The binder, a nanobody, covers a largely helical patch of a bacterial EVE domain-containing protein, where leucine and phenylalanine side chains lie among charged ones. Every structure and outcome here is computed, and none comes from a binding measurement.

Target: MFAIKAEISDPRVNAFTFTAQKTMYGGKHIAKGDTVFVFASENEGGQGLIARGIVTSVEAIAKKHGVTRQTPRVSISVRRTALAERTLGRSDLKQFTDWNDGRPGTELNFKFYRQATNKIVGISEEAAAFLSGFF

Starting binder: QVQLVESGGGLVQAGGSLRLSCAASGSISGIGLMGWYRQAPGKERELVAAITVKRGTPYYADSVKGRFTISRDNAKNTVYLQMNSLKPEDTAVYYCAALDIVTLDEYWGQGTQVTVSS

In silico complex, binder last:
Amino acid sequence: MFAIKAEISDPRVNAFTFTAQKTMYGGKHIAKGDTVFVFASENEGGQGLIARGIVTSVEAIAKKHGVTRQTPRVSISVRRTALAERTLGRSDLKQFTDWNDGRPGTELNFKFYRQATNKIVGISEEAAAFLSGFF
Amino acid sequence: QVQLVESGGGLVQAGGSLRLSCAASGSISGIGLMGWYRQAPGKERELVAAITVKRGTPYYADSVKGRFTISRDNAKNTVYLQMNSLKPEDTAVYYCAALDIVTLDEYWGQGTQVTVSS
């Protein structure tokens, strides 16, 4: 399963389009039909977790010529399947700082908030189950 | 402030079945997720199955899909794990866990031993 943190203009839309997003922590393997949890980036005015959806399209972005180190990027479309019913964001997740404790909160804090860049990430079964508690 | 009490573990032959129960009590209004983890000797604790409290949406580890079923009785605040087609690899201590989605506190039961003999 996957998660994305990105700028969200309107969190109430039933379909999201995310252009040229960085992929990290296995996020490059995101494919059509995959479940994705959507976080609205707090640096762009969001409040964290807002939605769950299904990936409806994926387009890998060609690497730039002459640049030796490039984080893989993809564009995705997502059909929303549920809205989050409880808040979960940076202020909630920053408390999880014991990076080796194996907890879902720690995984999400590490992947999304240790460096607050927008990105698509792969997440464990434990993290997906944890996030589902908010729907 | 949340207490979890497990029951239903034991010794069973391969191919057999067991049903685990976990009753939650105390300050349970914020609990949004309940489930089962297991830990075999020399291994890390791993998720087996979880269920959301509000919608009853189940999640399963790949190793137990099709064999184990998680369910919840909302009236009794009790979660069940029906374990069918048990294998020796399922031998572990099984822990009930609950997540408070308001505080993000995790609560754990004492564990119950499941032993599957060949």

Numbering is sequential along each chain, not an antibody scheme. The binder's CDR3 meets target R86, L88, D92, F96, F130, G133 and F134. CDR2 mainly meets target E85, A129 and S132, and the framework rests against target E125 and E126. Each trial makes replacements in the current lead, initially the starting binder, and is judged against it.

Trial 1 combines K54Y and R55N in CDR2 with V102I and L104Y in CDR3. Predicted binding is severely impaired. The variant has no reliable pose, so its contacts are unknown. In the lead, binder K54 and R55 both form salt bridges with target E85, which neutral side chains cannot keep. Binder L104 sits against target L88, D92, F96 and F134, where tyrosine may be too bulky.

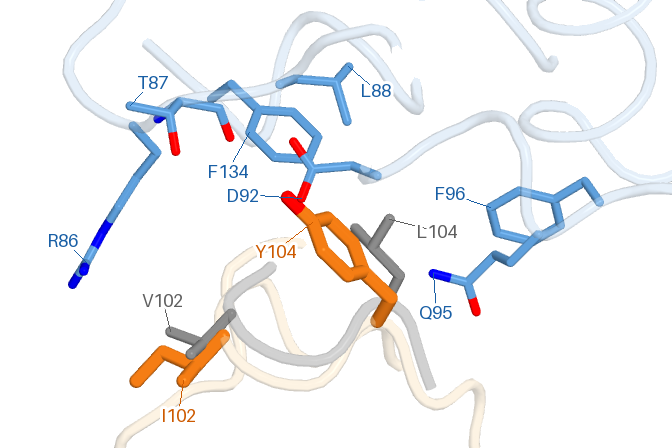
L104Y and V102I, overlaid on the earlier pose near target R86, L88, F96 and F134, with old side chains gray, new ones orange and target residues blue. Dashes in these pictures mark polar contacts in a single prediction; the discussion ignores those that don't recur across predictions.

Trial 2 makes G32Y and L33G in CDR1, plus R55K and V102I. The binder is expected to hold the target much more loosely, and its placement becomes uncertain. Binder G32 and L33 only graze the target around G133. A ring in place of glycine could crowd that approach, and a new glycine could loosen the loop, but neither is tested alone.

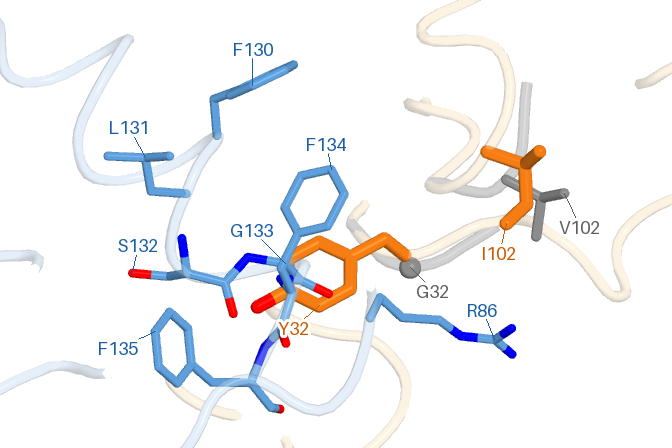
G32Y and V102I, overlaid on the earlier pose near target R86, G133 and F134.

For trial 3, with G32I, K54F, I101S and L104W, the prediction is a large loss of affinity. No dependable pose emerges. Binder I101 lies against target R86, G133 and F134, and serine offers much less nonpolar surface there. Tryptophan needs more room than L104, and phenylalanine at 54 cannot pair with target E85. Any of these may contribute.

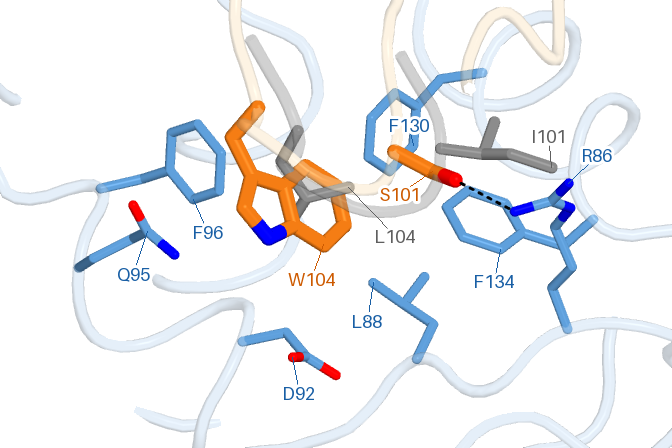
L104W and I101S beside target R86, L88, F96 and F134.

After L33F, R55K, I101F and E106A in trial 4, the binder is predicted to bind far more loosely. The model cannot place it with confidence. Rings at binder positions 33 and 101 would both lie near target G133 and might compete for space, although this combination cannot separate their effects from the other two.

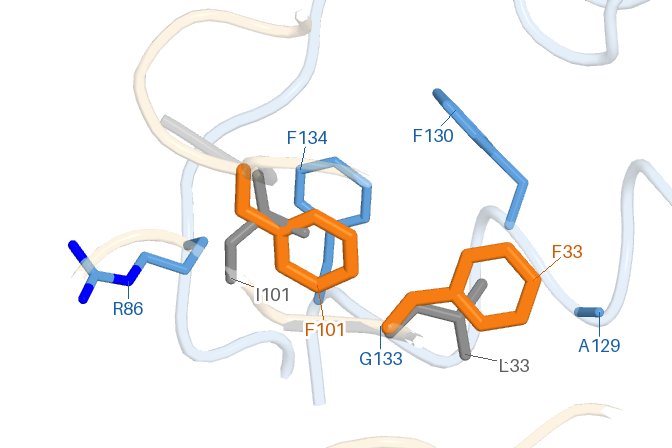
I101F and L33F, overlaid on the earlier pose near target F130, G133 and F134.

With E106L alone, in CDR3, trial 5 is predicted to bind worse. Binder E106 brushes target R103 and P104, whereas leucine makes no lasting contact. A weak attraction to the arginine may be lost with nothing to replace it. A more hydrophobic side chain offers little unless it reaches the target.

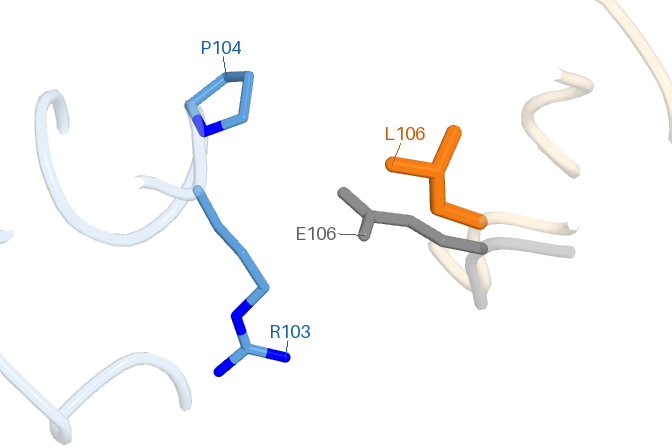
E106L with target R103 and P104.

Trial 6 puts R55M, Y59G, I101L and L104P on the binder, and predicted binding is sharply down. No convincing complex forms in the model. Glycine removes the CDR2 tyrosine that lies against target M1, A129 and S132 and hydrogen-bonds to the serine. Proline constrains CDR3 and takes away a well-surrounded leucine. The cost cannot be assigned to one replacement.

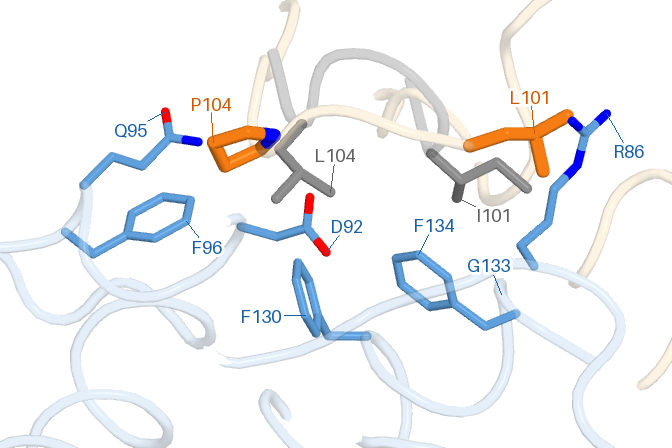
I101L and L104P, overlaid on the earlier pose near target R86, F96 and F134.

Under I101D in trial 7, computed binding is greatly impaired. This replacement alone leaves the binder without a trustworthy pose. Aspartate might seem a partner for target R86, but the isoleucine also touches target G133 and F134. The likely problem is the cost of stripping water from a charge in mostly nonpolar surroundings.

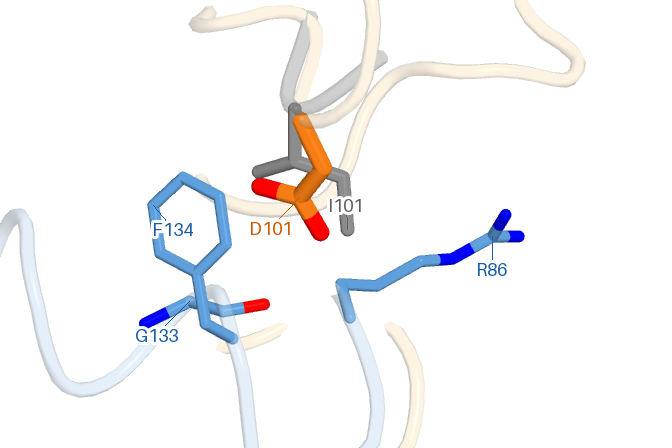
I101D, overlaid on the earlier pose near target R86, G133 and F134.

Once E106Y is introduced in trial 8, the binder is predicted to bind more tightly. Where glutamate only skims target R103 and P104, tyrosine settles against P104 and F130. Its long, flat side chain appears to cover nonpolar surface that leucine misses. Contact with target A129 also passes from binder Y59 to L33. This variant becomes the current lead.

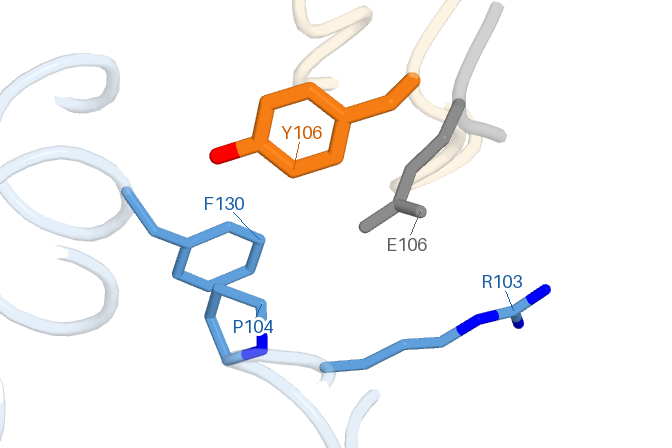
E106Y with target R103, P104 and F130.

Trial 9 brings G32Y, L33T, R55K and L99N, and the predicted outcome is a steep loss of affinity. The pose is unresolved. In the lead, binder L33 rests on target A129, and L99 in CDR3 rests on target F130. Making both polar plausibly weakens those contacts, though the other replacements may share the cost.

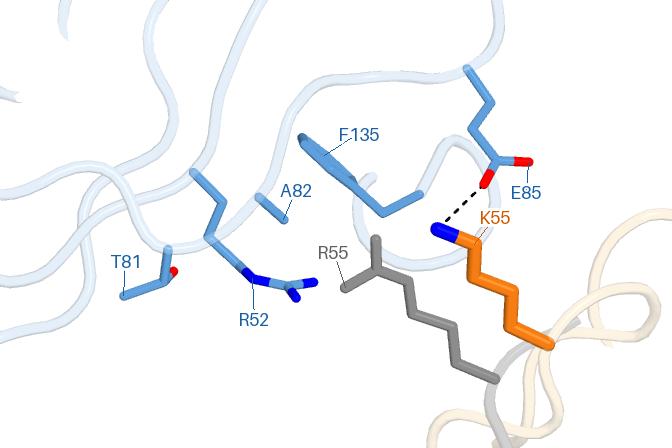
R55K with target R52, E85 and F135.

After Y106R in trial 10, the binder is expected to bind much more loosely. Arginine forms a salt bridge with target E126, and binder Y37 gains a hydrogen bond to the same residue. However, the packing on target P104 and F130 disappears, as does that of binder L47 on target E125. The new polar contacts apparently do not repay the lost packing.

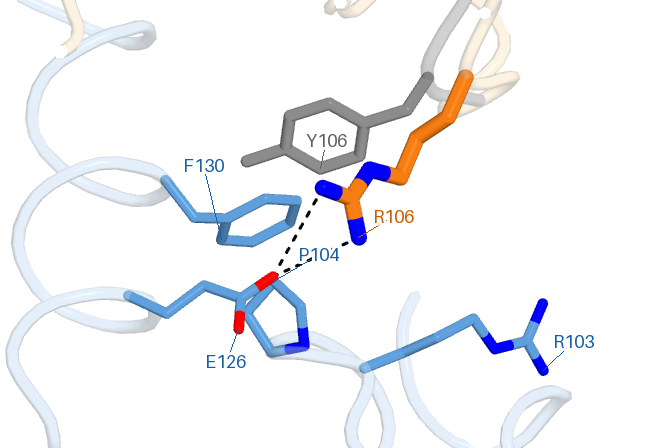
Y106R with target P104, E126 and F130.

If L33I, Y59P, L99W and Y106N are made, as in trial 11, the binder is expected to bind far worse. Binder I33 adds target G133 to its contacts, W99 spans target P104 and F130, N106 shifts to target R103, and L104 gains target F130. Against that, P59 loses target S132, L47 stops packing on target E126, and K54 stops packing on target E85. Gains around CDR3 may be outweighed by losses along CDR2 and the framework.

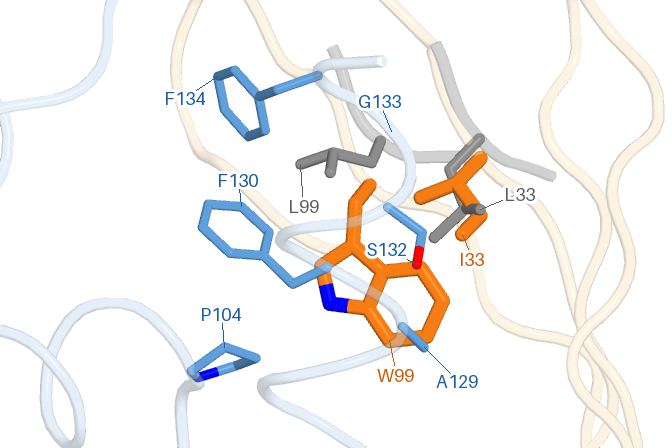
L33I and L99W with target P104, A129, F130 and G133.

Trial 12 puts V102E on the binder, and predicted binding is essentially flat. Valine lies against target R86 in this lead, and glutamate keeps that contact while adding a salt bridge. The attraction may be roughly cancelled by the cost of drawing both charges out of water. The replacement is not carried forward.

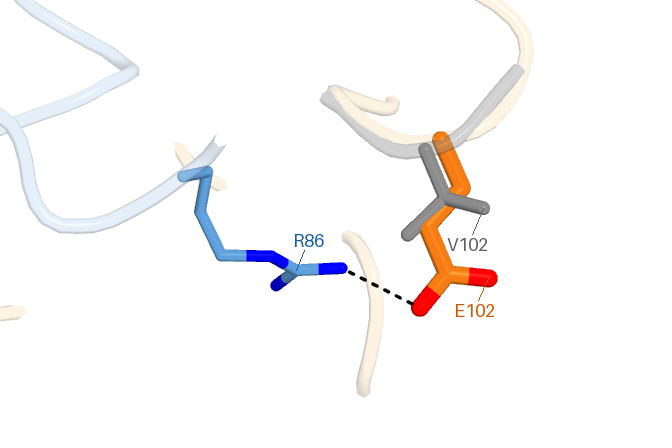
V102E with target R86.

Under Y106H in trial 13, modelled binding is strongly impaired. Histidine still touches target F130 but no longer reaches P104. Its smaller, more polar ring seems a poor substitute for tyrosine, although that one lost contact does not fully explain so large a drop.

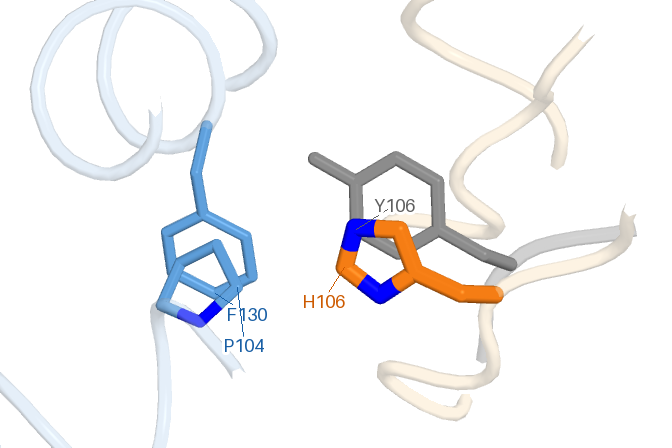
Y106H with target P104 and F130.

With L33K, K54N, L99F and Y106K in trial 14, the binder is predicted to bind much more loosely. It has no settled pose. Lysines replace side chains that cover nonpolar target A129, P104 and F130, and asparagine gives up the charge that pairs with target E85. The effect of phenylalanine at 99 cannot be separated from these.

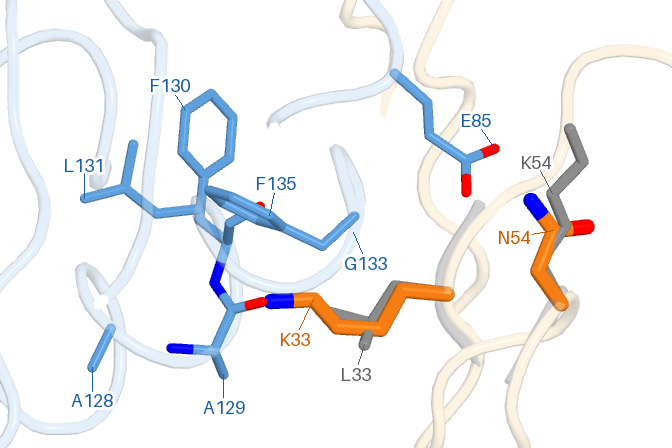
L33K and K54N, overlaid on the earlier pose near target E85, A129 and F130.

For I101V in trial 15, the prediction is a gain of affinity. Valine touches the same target residues as isoleucine, R86, G133 and F134, so the contacts do not explain the gain. Being one carbon smaller, yet still branched and nonpolar, it may fit more easily. This variant becomes the current lead.

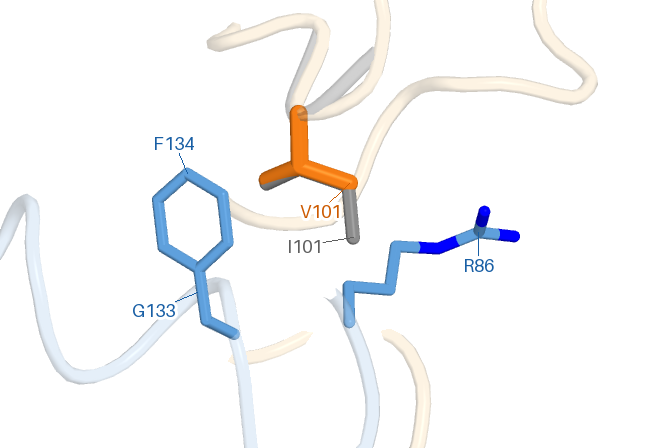
I101V with target R86, G133 and F134.

After R55E, Y59I, V102A and D105Y in trial 16, the binder is predicted to bind tighter. Position 55 trades a salt bridge with target E85 for one with target R52 and also lies against target F135, while binder K54 still pairs with E85. Binder I59 rests on target A129, giving up the tyrosine's contacts with target M1 and S132. Neither A102 nor Y105 makes sustained contact with the target. The CDR2 changes are a plausible source of the gain, but none is isolated. All four are carried forward.

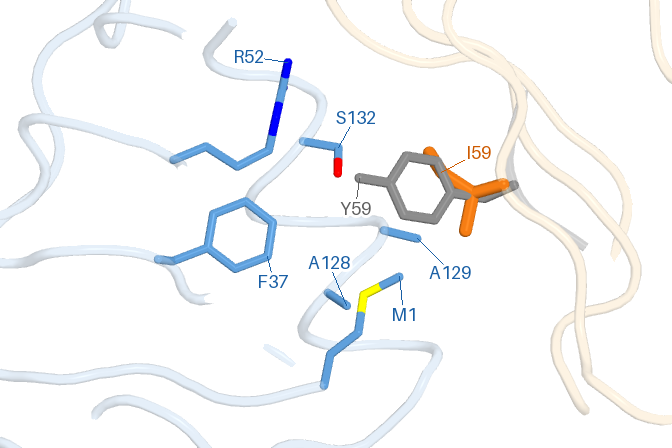
Y59I with target M1, A129 and S132.

The best design overall carries R55E, Y59I, I101V, V102A, D105Y and E106Y. It is predicted to bind far better than the starting binder, and its interface is modelled with confidence. Binder Y106 still lies against target F130, though no longer against P104.

Final binder: QVQLVESGGGLVQAGGSLRLSCAASGSISGIGLMGWYRQAPGKERELVAAITVKEGTPIYADSVKGRFTISRDNAKNTVYLQMNSLKPEDTAVYYCAALDVATLYYYWGQGTQVTVSS

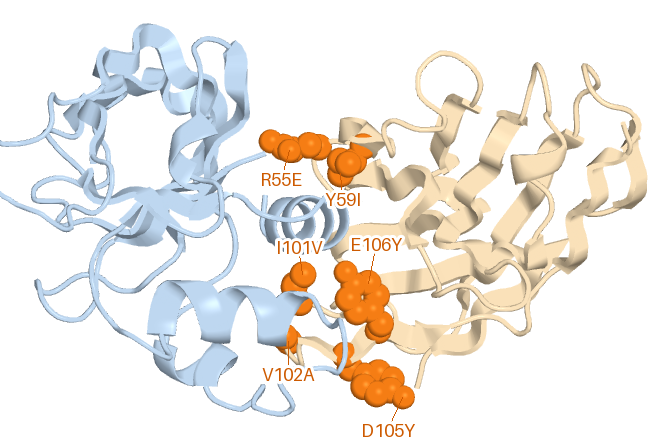
The final complex, with the target pale blue, the binder pale orange and the side chains that differ from the start as orange spheres.

Against this target, the predictions favor a nonpolar CDR3 face with closely matched side chains. The clearest preferences are valine at binder position 101, against target R86, G133 and F134, and tyrosine at 106, beside target F130. Leucines at 33, 99 and 104 cover target A129, F130 and the L88, F96 and F134 cluster, respectively. They are sensible to keep, though they are only ever replaced in combinations.

Around that face, the favored design pairs binder K54 with target E85 and binder E55 with target R52. Binder T52 and I59 rest on target S132 and A129, and framework L47 and D62 meet the target around E125 and E126.

The predictions argue against aspartate at 101 and against leucine, histidine or arginine at 106. They also argue against trading packing for a salt bridge: an added ion pair brings no gain at 102 and accompanies a large predicted loss at 106.